The starting design was a 65-residue minibinder of three helices, set against an HTH luxR-type domain-containing protein from Hyunsoonleella. Every structure and binding effect described here was computed, and none was measured.

Target: MTAYKEIIRTINDLKKNGYSLSKKDIIMILKATKSITPHKDTVNSLIVFLSTLDSTYDIDNLTKREEQVLKLIGNGASSLDIAKKLELSTSTVETHRKNIRKKLKLVGKGKLIQFAILYNLKHPSEKKAKKQTGKK

Starting binder: QSEIEEIIALGAALILKYMESQGFSEEEQKEVLEKIVELLSKSLGKSKEEVKEKVEEFRKALDED

Modelled complex:
Amino acid sequence: MTAYKEIIRTINDLKKNGYSLSKKDIIMILKATKSITPHKDTVNSLIVFLSTLDSTYDIDNLTKREEQVLKLIGNGASSLDIAKKLELSTSTVETHRKNIRKKLKLVGKGKLIQFAILYNLKHPSEKKAKKQTGKK
Amino acid sequence: QSEIEEIIALGAALILKYMESQGFSEEEQKEVLEKIVELLSKSLGKSKEEVKEKVEEFRKALDED
């Protein structure tokens, strides 16, 4: 039994018991791999890539309406301002804010506003990234 | 040496399984796969086809029923 086959077997057994690997779990596996390989820079690149993955791709999981709400928050709009602008109830806007927090894993007071401001600074007038379906 | 390179490819497969578990689209997963294959091909001195086959093999093994 090779080491990678034993790792796969262990992970599959945990999955059968309802366990799912968290980002932290996978990072720790990669760090352990880094300690035993001459390819340390390669493993480091995987760790960095995984560590930043959620921030890069979680935004693509927002609906179009949620993205509109996020951008308006980053411009300083209140829930009332957003409701008026998008022709929604304030209750619906609060639901969108809650879903954005959940999808982007923004925990804590003010985290959504902080993220939205930084997002708008990095993407002023930015359109959604192109889909890569069927490319080459 | 070969086994260690396979453990690195398994690590890459785990990243893709993490993406599946978090609801990333197939398009996003393919984009990440391409970037990982390019990284590993260059650093391990193997063709992109060899790396992709190994990563996909481990993705399937992690899907065992």
């Amino acid at each position: 039994m090779t080491a990678y086959k034993e790792i796969i077997r262990t992970i599959n057994d945990l999955k059968k018991n309802g366990y799912s690997l968290s980002k932290k779990d996978i990072i720790m596996i990669l760090k352990a791999t880094k300690s035993i390989t001459p390819h340390k820079d390669t493993v480091n690149s995987l760790i960095v890539f995984l560590s930043t993955l959620d921030s890069t791709y979680d935004i693509d999981n927002l609906t179009k309406r949620e993205e509109q709400v996020l951008k308006l928050i980053g411009n300083g709009a209140s829930s009332l301002d957003i409701a008026k602008k998008l022709e929604l109830s304030t209750s619906t806007v609060e639901t969108h804010r809650k879903n954005i927090r959940k999808k982007l894993k923004l925990v804590g007071k003010g985290k959504l506003i902080q993220f939205a401001i930084l997002y708008n600074l990095k993407h002023p007038s930015e359109k959604k990234a192109k889909k890569q379906t069927g490319k080459k | 040496q070969s086994e260690i390179e396979e453990i690195i490819a398994l690590g890459a497969a785990l990243i893709l399984k993490y993406m599946e578990s978090q609801g990333f689209s197939e398009e996003e997963q393919k984009e990440v796969l391409e970037k990982i294959v390019e990284l590993l091909s260059k650093s391990l001195g193997k063709s992109k086809e060899e790396v992709k086959e190994k990563v996909e093999e481990f993705r399937k093994a992690l899907d065992e029923d």

The binder's first helix laid I7, L10, L14, I15 and Y18 along a largely hydrophobic surface running from target Y4 to L53. Its second helix covered target T42, S45, L46 and F49, while its third reached target Y4, I8 and I11.

Trial 1 replaced K with Y at position 35, in the second helix, where the lysine lay against target F49. The variant's predicted affinity rose above that of the starting design, making it the running best. The tyrosine kept F49, added target I117 and Q114, and hydrogen-bonded to Q114. A broad ring probably covered this mostly nonpolar patch better than a flexible, charged chain.

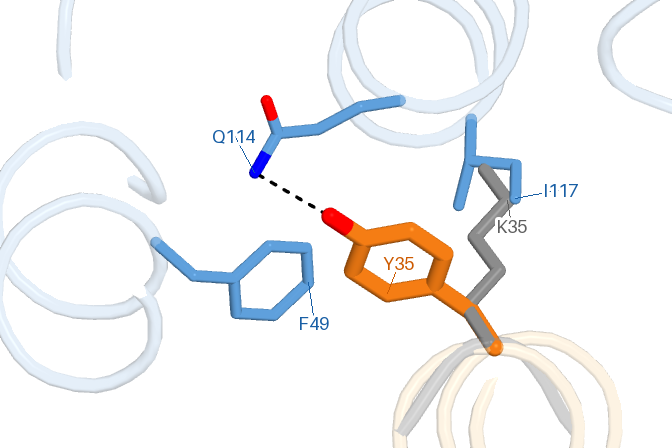
K to Y at position 35 beside target F49, Q114 and I117, with the old side chain gray, the new one orange and target residues blue. Each close-up shows one of several predicted models, with close polar atoms joined by dashes; some don't hold up in repeat predictions, and the text doesn't count them.

Trial 2 combined L to F at position 10, Y to H at 18, S to A at 43 and L to M at 62. The leucines sat around target I8, the tyrosine lay between target I26 and L53 and hydrogen-bonded to D54, and the serine bonded to target T42. The predicted change in binding was a large decrease. No reliable complex emerged, so the loss could not be traced to any one replacement.

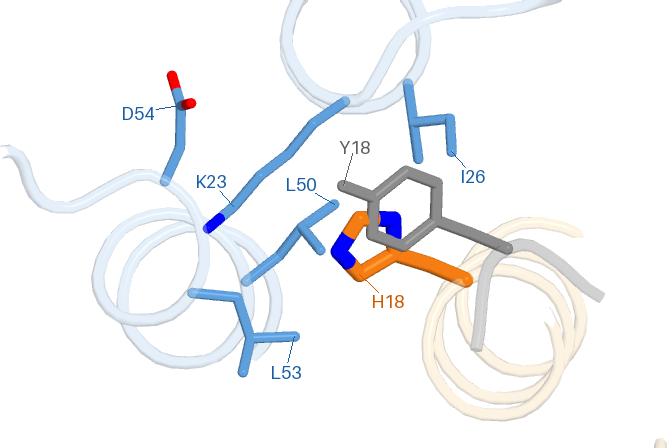
Y to H at position 18, with target K23, I26, L50, L53 and D54.

Trial 3 made only S to A at position 43, removing the hydroxyl that bonded to target T42. Modelled binding stayed about level, and the running best stood. The alanine still touched T42, suggesting that this hydrogen bond contributed little, perhaps because water could serve equally well.

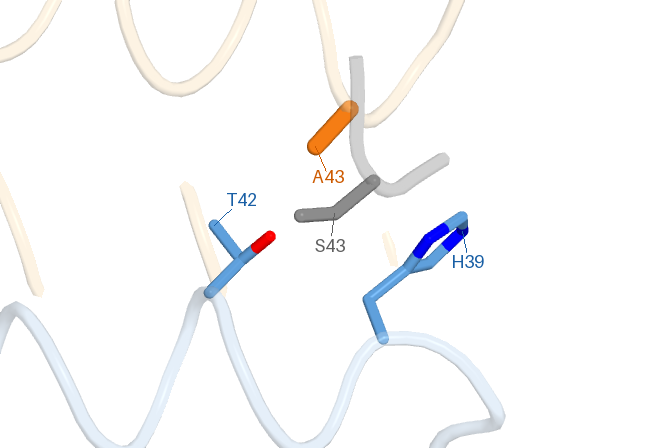
S to A at position 43, near target H39 and T42.

Trial 4 replaced D with F at position 65, the binder's C-terminus, which rested on target K16. Afterward, the expected affinity was about the same, and the replacement was not kept. The phenylalanine met target L21 and its backbone bonded to target K15, but binder E64 lost a backbone bond to target N12. The tail may simply have traded one loose attachment for another.

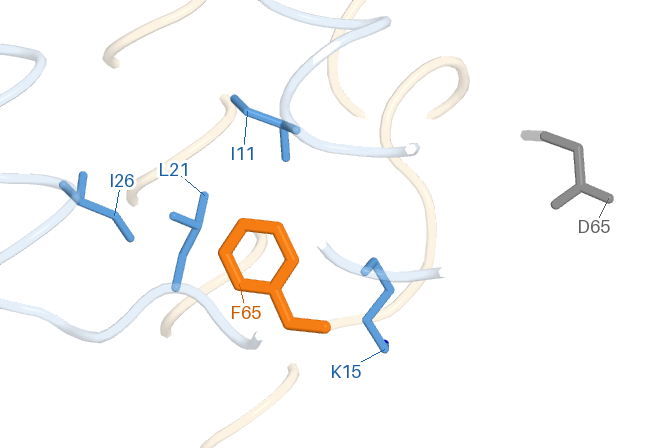
D to F at position 65, with target I11, K15, L21 and I26.

Trial 5 changed E to T at position 64, the tail residue with that backbone bond to target N12. This variant's predicted affinity stayed roughly level with the running best, which remained in place. The threonine only brushed N12, so the bond appeared dispensable.

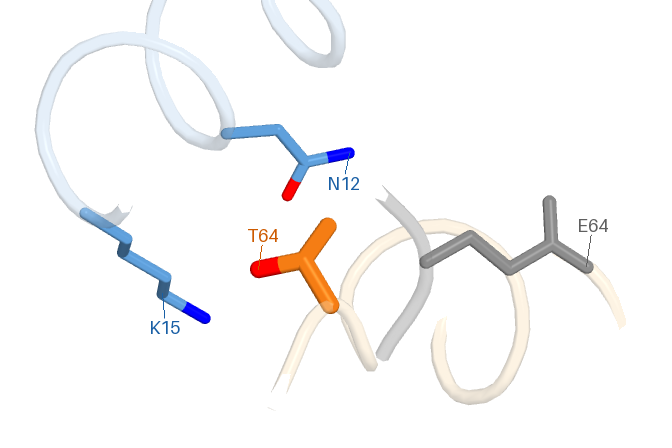
E to T at position 64, beside target N12 and K15.

Trial 6 made E to D at position 5, E to I at 6, L to F at 10 and M to R at 19. These first-helix residues had, respectively, grazed target H39, touched Y4, nestled against Y4, I7 and I8, and reached L121. The computed effect on binding was a steep decline, with no trustworthy pose. Phenylalanine at 10 was shared with trial 2 and may have crowded its site, though it was never tested alone.

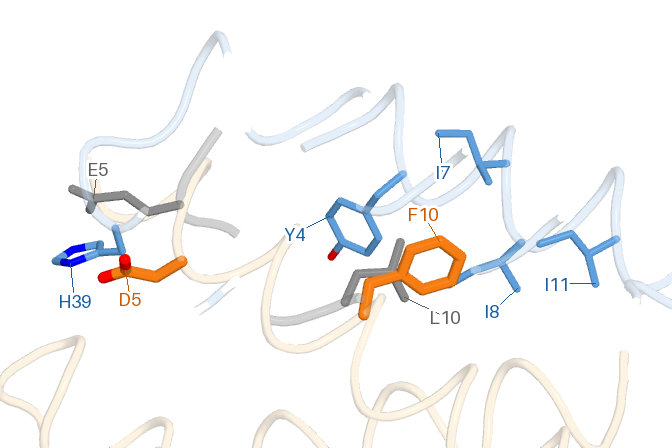
L to F at position 10 and E to D at 5, with target Y4, I7, I8, I11 and H39.

Trial 7 replaced L with H at position 14, where the leucine sat among target I11, I26 and I29. Given this replacement, predicted binding dropped sharply, and the binder could no longer be placed with confidence. A pocket lined with isoleucines offers no partner for histidine's polar nitrogens, and probably suits a branched aliphatic chain better than a flat ring.

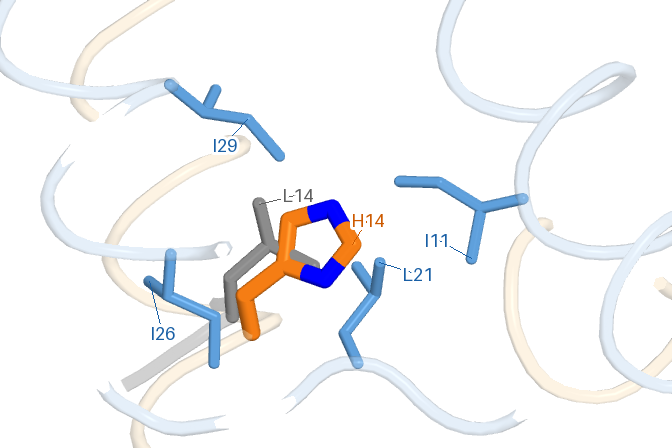
L to H at position 14, overlaid on the earlier pose among target I11, L21, I26 and I29.

Trial 8 brought together E to K at position 3, E to R at 6, L to A at 10 and M to L at 19. The glutamates touched target T2 and Y4, the leucine target Y4, I7 and I8, and the methionine target L121. After these replacements, the modelled affinity was far lower and the binding mode unresolved. Alanine may have left a cavity, or the reversed charges may have clashed with a lysine-rich target.

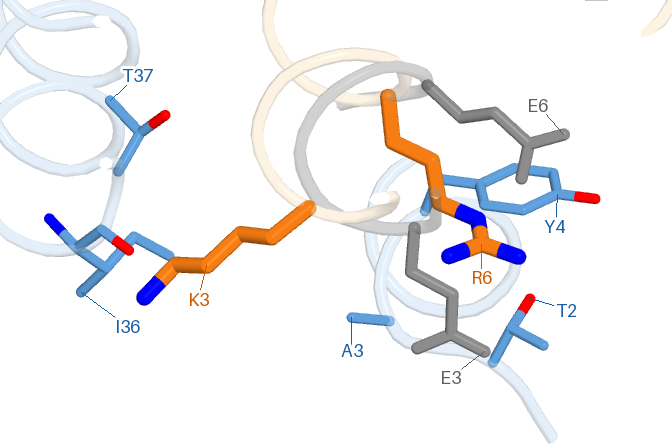
E to K at position 3 and E to R at 6, overlaid on the earlier pose near target T2, A3, Y4, I36 and T37.

Trial 9 made E to N at position 6, L to V at 10, F to Y at 24 and K to E at 30. The glutamate touched target Y4, the leucine target Y4, I7 and I8, and the loop phenylalanine target L53 and L121; the lysine had no lasting contact. The variant's affinity probably rose above the running best, by prediction, and all four replacements were carried forward.

Binder N6 kept target Y4, while V10 held target Y4 and I8, leaving target I7 to be picked up by the binder's own I7. Binder E30 made no regular contact. Binder Y24 stayed on target L53 and gained hydrogen bonds to its backbone and to D54, although binder Y35 lost its contact with target Q114. The new hydroxyl was a plausible source of the gain, but no variant isolated it.

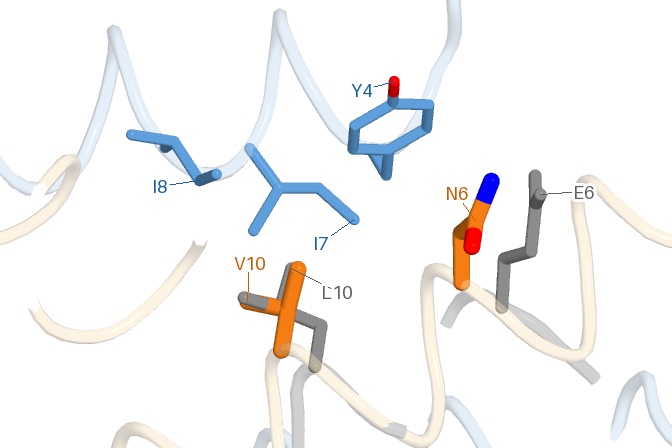
L to V at position 10 and E to N at 6, against target Y4, I7 and I8.

Trial 10 replaced L with Y at position 39, which lay on target S45 and L46. The predicted change in binding was a decrease, and the leucine was retained. The tyrosine touched target T42 and hydrogen-bonded to S45 but left L46. The polar bond apparently did not repay the lost hydrophobic packing.

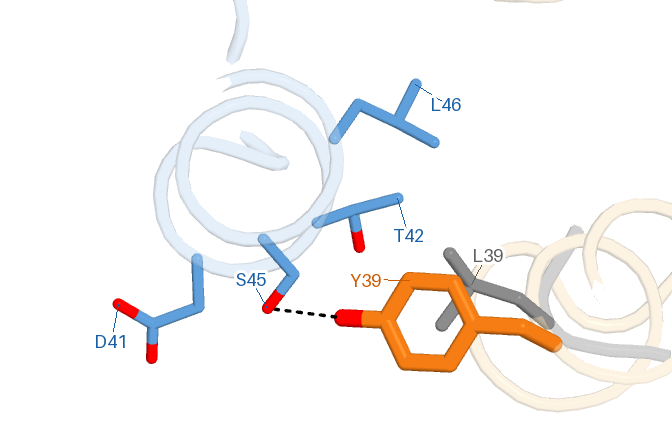
L to Y at position 39, with target D41, T42, S45 and L46.

Trial 11 combined N to E at position 6, Q to E at 22, Y to F at 24 and Y to K at 35. The asparagine touched target Y4, the glutamine had no regular partner, and the tyrosines engaged target L53 and D54, and F49 and I117, respectively. Computed binding fell heavily. Binder E22 found hydrogen bonds to target Y57, but F24 made none, K35 lost target I117, and binder Y18 lost its bond to target D54. Removing both tyrosines was a likely cause, though their shares could not be separated.

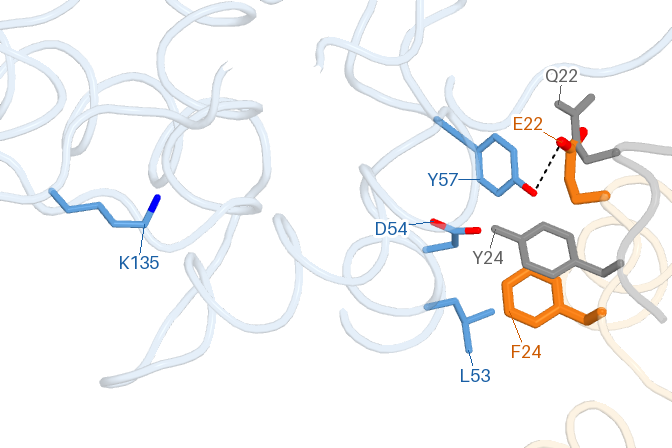
Y to F at position 24 and Q to E at 22, near target L53, D54, Y57 and K135.

Trial 12 changed L to R at position 40, a second-helix residue that only skimmed target T42 and L46. With arginine there, the predicted affinity was much lower. The new side chain grazed T42 alone, and binder I8 lost target H39. These modest shifts hardly explained the drop; the leucine may have supported the binder's own core, where a polar group would be costly.

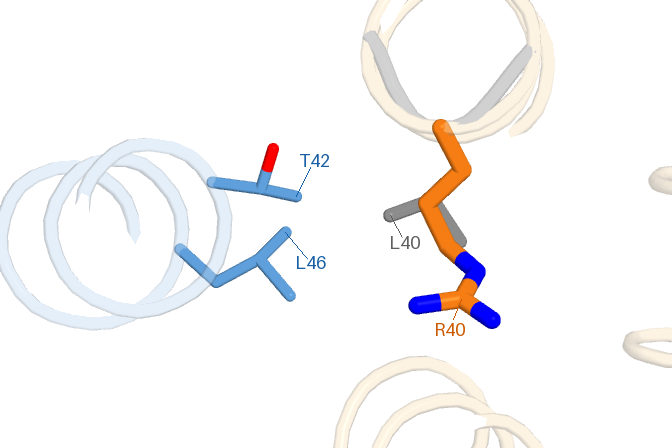
L to R at position 40, beside target T42 and L46.

Trial 13 made I to V at position 7, L to Y at 14, E to L at 28 and L to Q at 40. The isoleucine touched target Y4, I7 and T33, binder L14 filled the isoleucine pocket, the glutamate met target L121, and binder L40 skimmed target T42 and L46. The variant's expected affinity sank far below the running best, with no dependable pose. Positions 14 and 40 had each proved sensitive alone, so either could have been responsible.

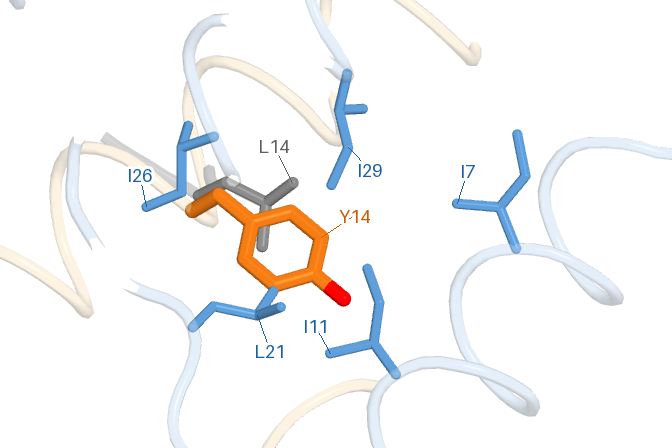
L to Y at position 14, overlaid on the earlier pose with target I7, I11, L21, I26 and I29.

Trial 14 made only Q to E at position 22, where the glutamine had no stable target contact. The modelled change in binding was essentially none, and the running best stood. The glutamate found no partner either, making it an unlikely cause of the loss in trial 11.

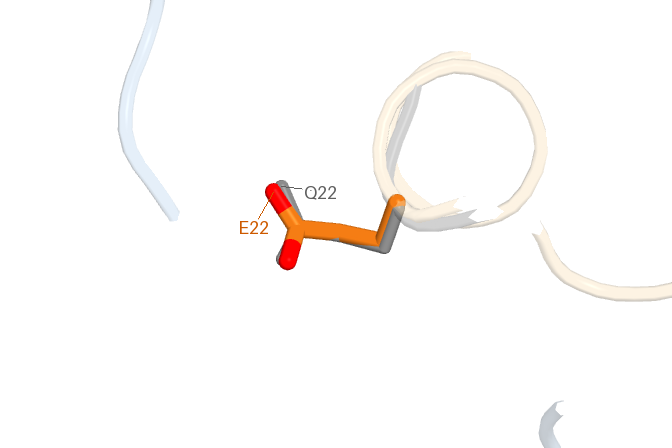
Q to E at position 22, with no target residue near enough to draw.

Trial 15 combined I to V at position 8, M to G at 19, E to G at 28 and L to H at 62. In order, the old residues touched target H39 and V43, L53, L121, and I8 and I11. Predicted binding dropped a long way, and no convincing complex formed. Glycines may have loosened the helices, while histidine put a polar ring against isoleucines.

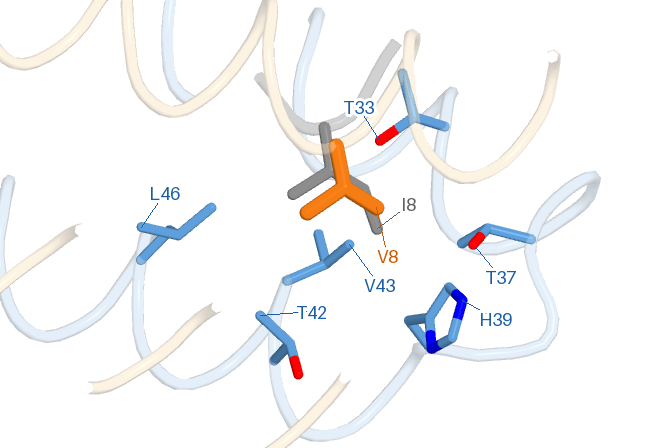
I to V at position 8, with target T33, T37, H39, T42, V43 and L46.

Trial 16 made V to M at position 10, S to R at 25, E to Y at 27 and Y to L at 35. The valine rested on target Y4 and I8 and the tyrosine on target F49 and I117; the others had no lasting contacts. Afterward, the computed affinity was far lower and the pose uncertain. Disturbing the two contact positions was a possible reason, though neither change was isolated.

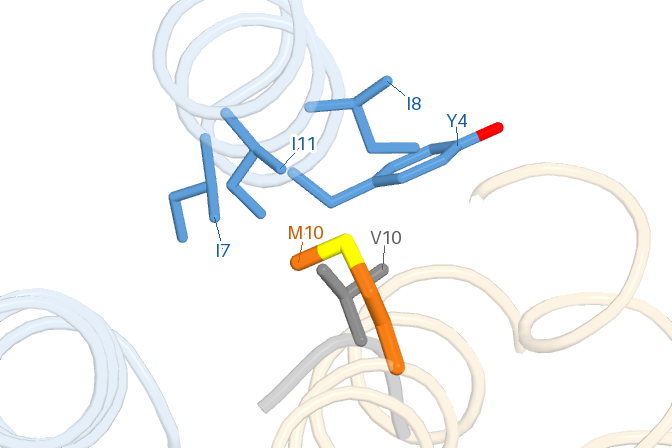
V to M at position 10, against target Y4, I7, I8 and I11.

Trial 17 brought I to S at position 8, G to W at 11, S to Y at 43 and E to D at 64. The isoleucine lay on target H39 and V43, the serine bonded to target T42, and the glycine and glutamate brushed target L30 and N12, respectively. The variant's predicted affinity fell well below the running best, without a credible pose. Tryptophan may not have fitted where glycine allowed a close approach, and serine at 8 gave up hydrophobic bulk.

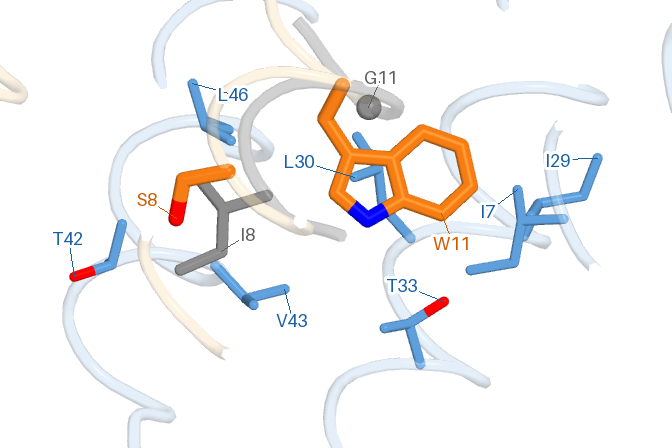
G to W at position 11 and I to S at 8, with target I7, I29, L30, T33, T42, V43 and L46.

Trial 18 made E to S at position 3, S to G at 21, Q to F at 22 and G to S at 23. Only the glutamate engaged the target, touching T2 and A3 and bonding to the backbone of A3 and Y4. The expected change in binding was a large decrease. Binder S3 merely grazed target A3, and the other three remained out of contact. The glutamate may have been capping the start of the target's helix, although the other replacements could also have strained the binder's turn.

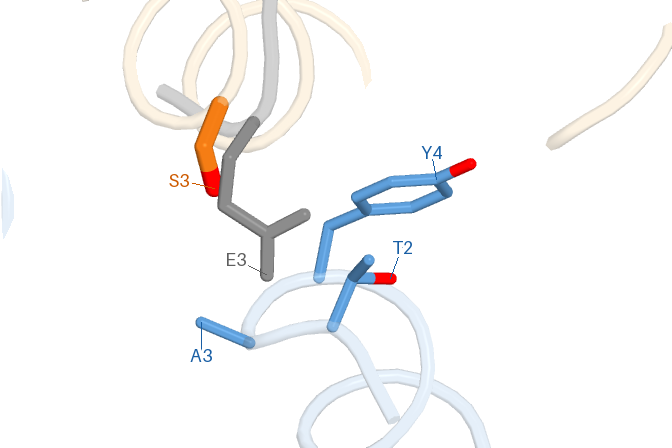
E to S at position 3, beside target T2, A3 and Y4.

Trial 19 replaced E with D at position 27, which had no consistent target contact. Modelled binding stayed about level, and the replacement was not adopted. The aspartate kept the charge and only brushed target K128, which probably changed little.

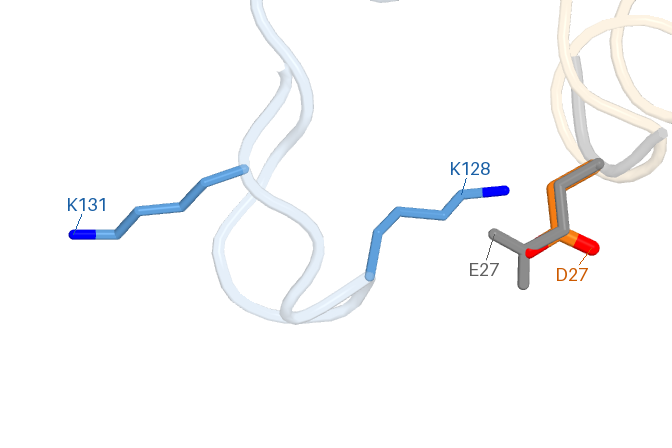
E to D at position 27, near target K128 and K131.

The best design overall came from trial 9 and was predicted to bind far better than the start, with a confidently modelled interface. It carried E to N at position 6, L to V at 10, F to Y at 24, K to E at 30 and K to Y at 35.

Final binder: QSEIENIIAVGAALILKYMESQGYSEEEQEEVLEYIVELLSKSLGKSKEEVKEKVEEFRKALDED

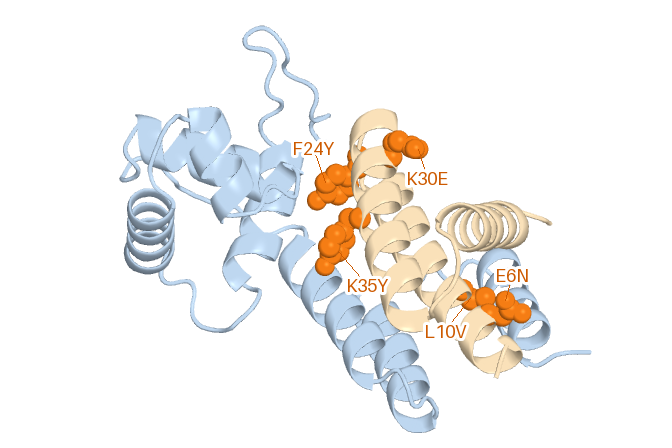
The final complex, with the target pale blue, the binder pale orange and side chains that differ from the start as orange spheres.

For this target, the predictions favored a hydrophobic first helix with hydrogen bonds at its ends. Binder L14 suited the pocket of target I11, I26 and I29, flanked by aliphatic residues at binder positions 7, 8, 10 and 15, with F58 and L62 adding cover over target I8. In the second helix, they favored tyrosine at 35 over target F49 and I117, and leucine at 39 and 40. Binder E3 at the target's N-terminal backbone, and binder Y18 and Y24 at target D54, looked worth keeping, though that evidence came from combined replacements.

The predictions disfavored polar rings at binder positions 14 and 39, arginine at 40 and, less certainly, bulky residues at 10 and 11. Single replacements at 22, 27, 43, 64 and 65 made little computed difference, and a new hydrogen bond was no guarantee of better predicted binding when it came at the cost of hydrophobic contact.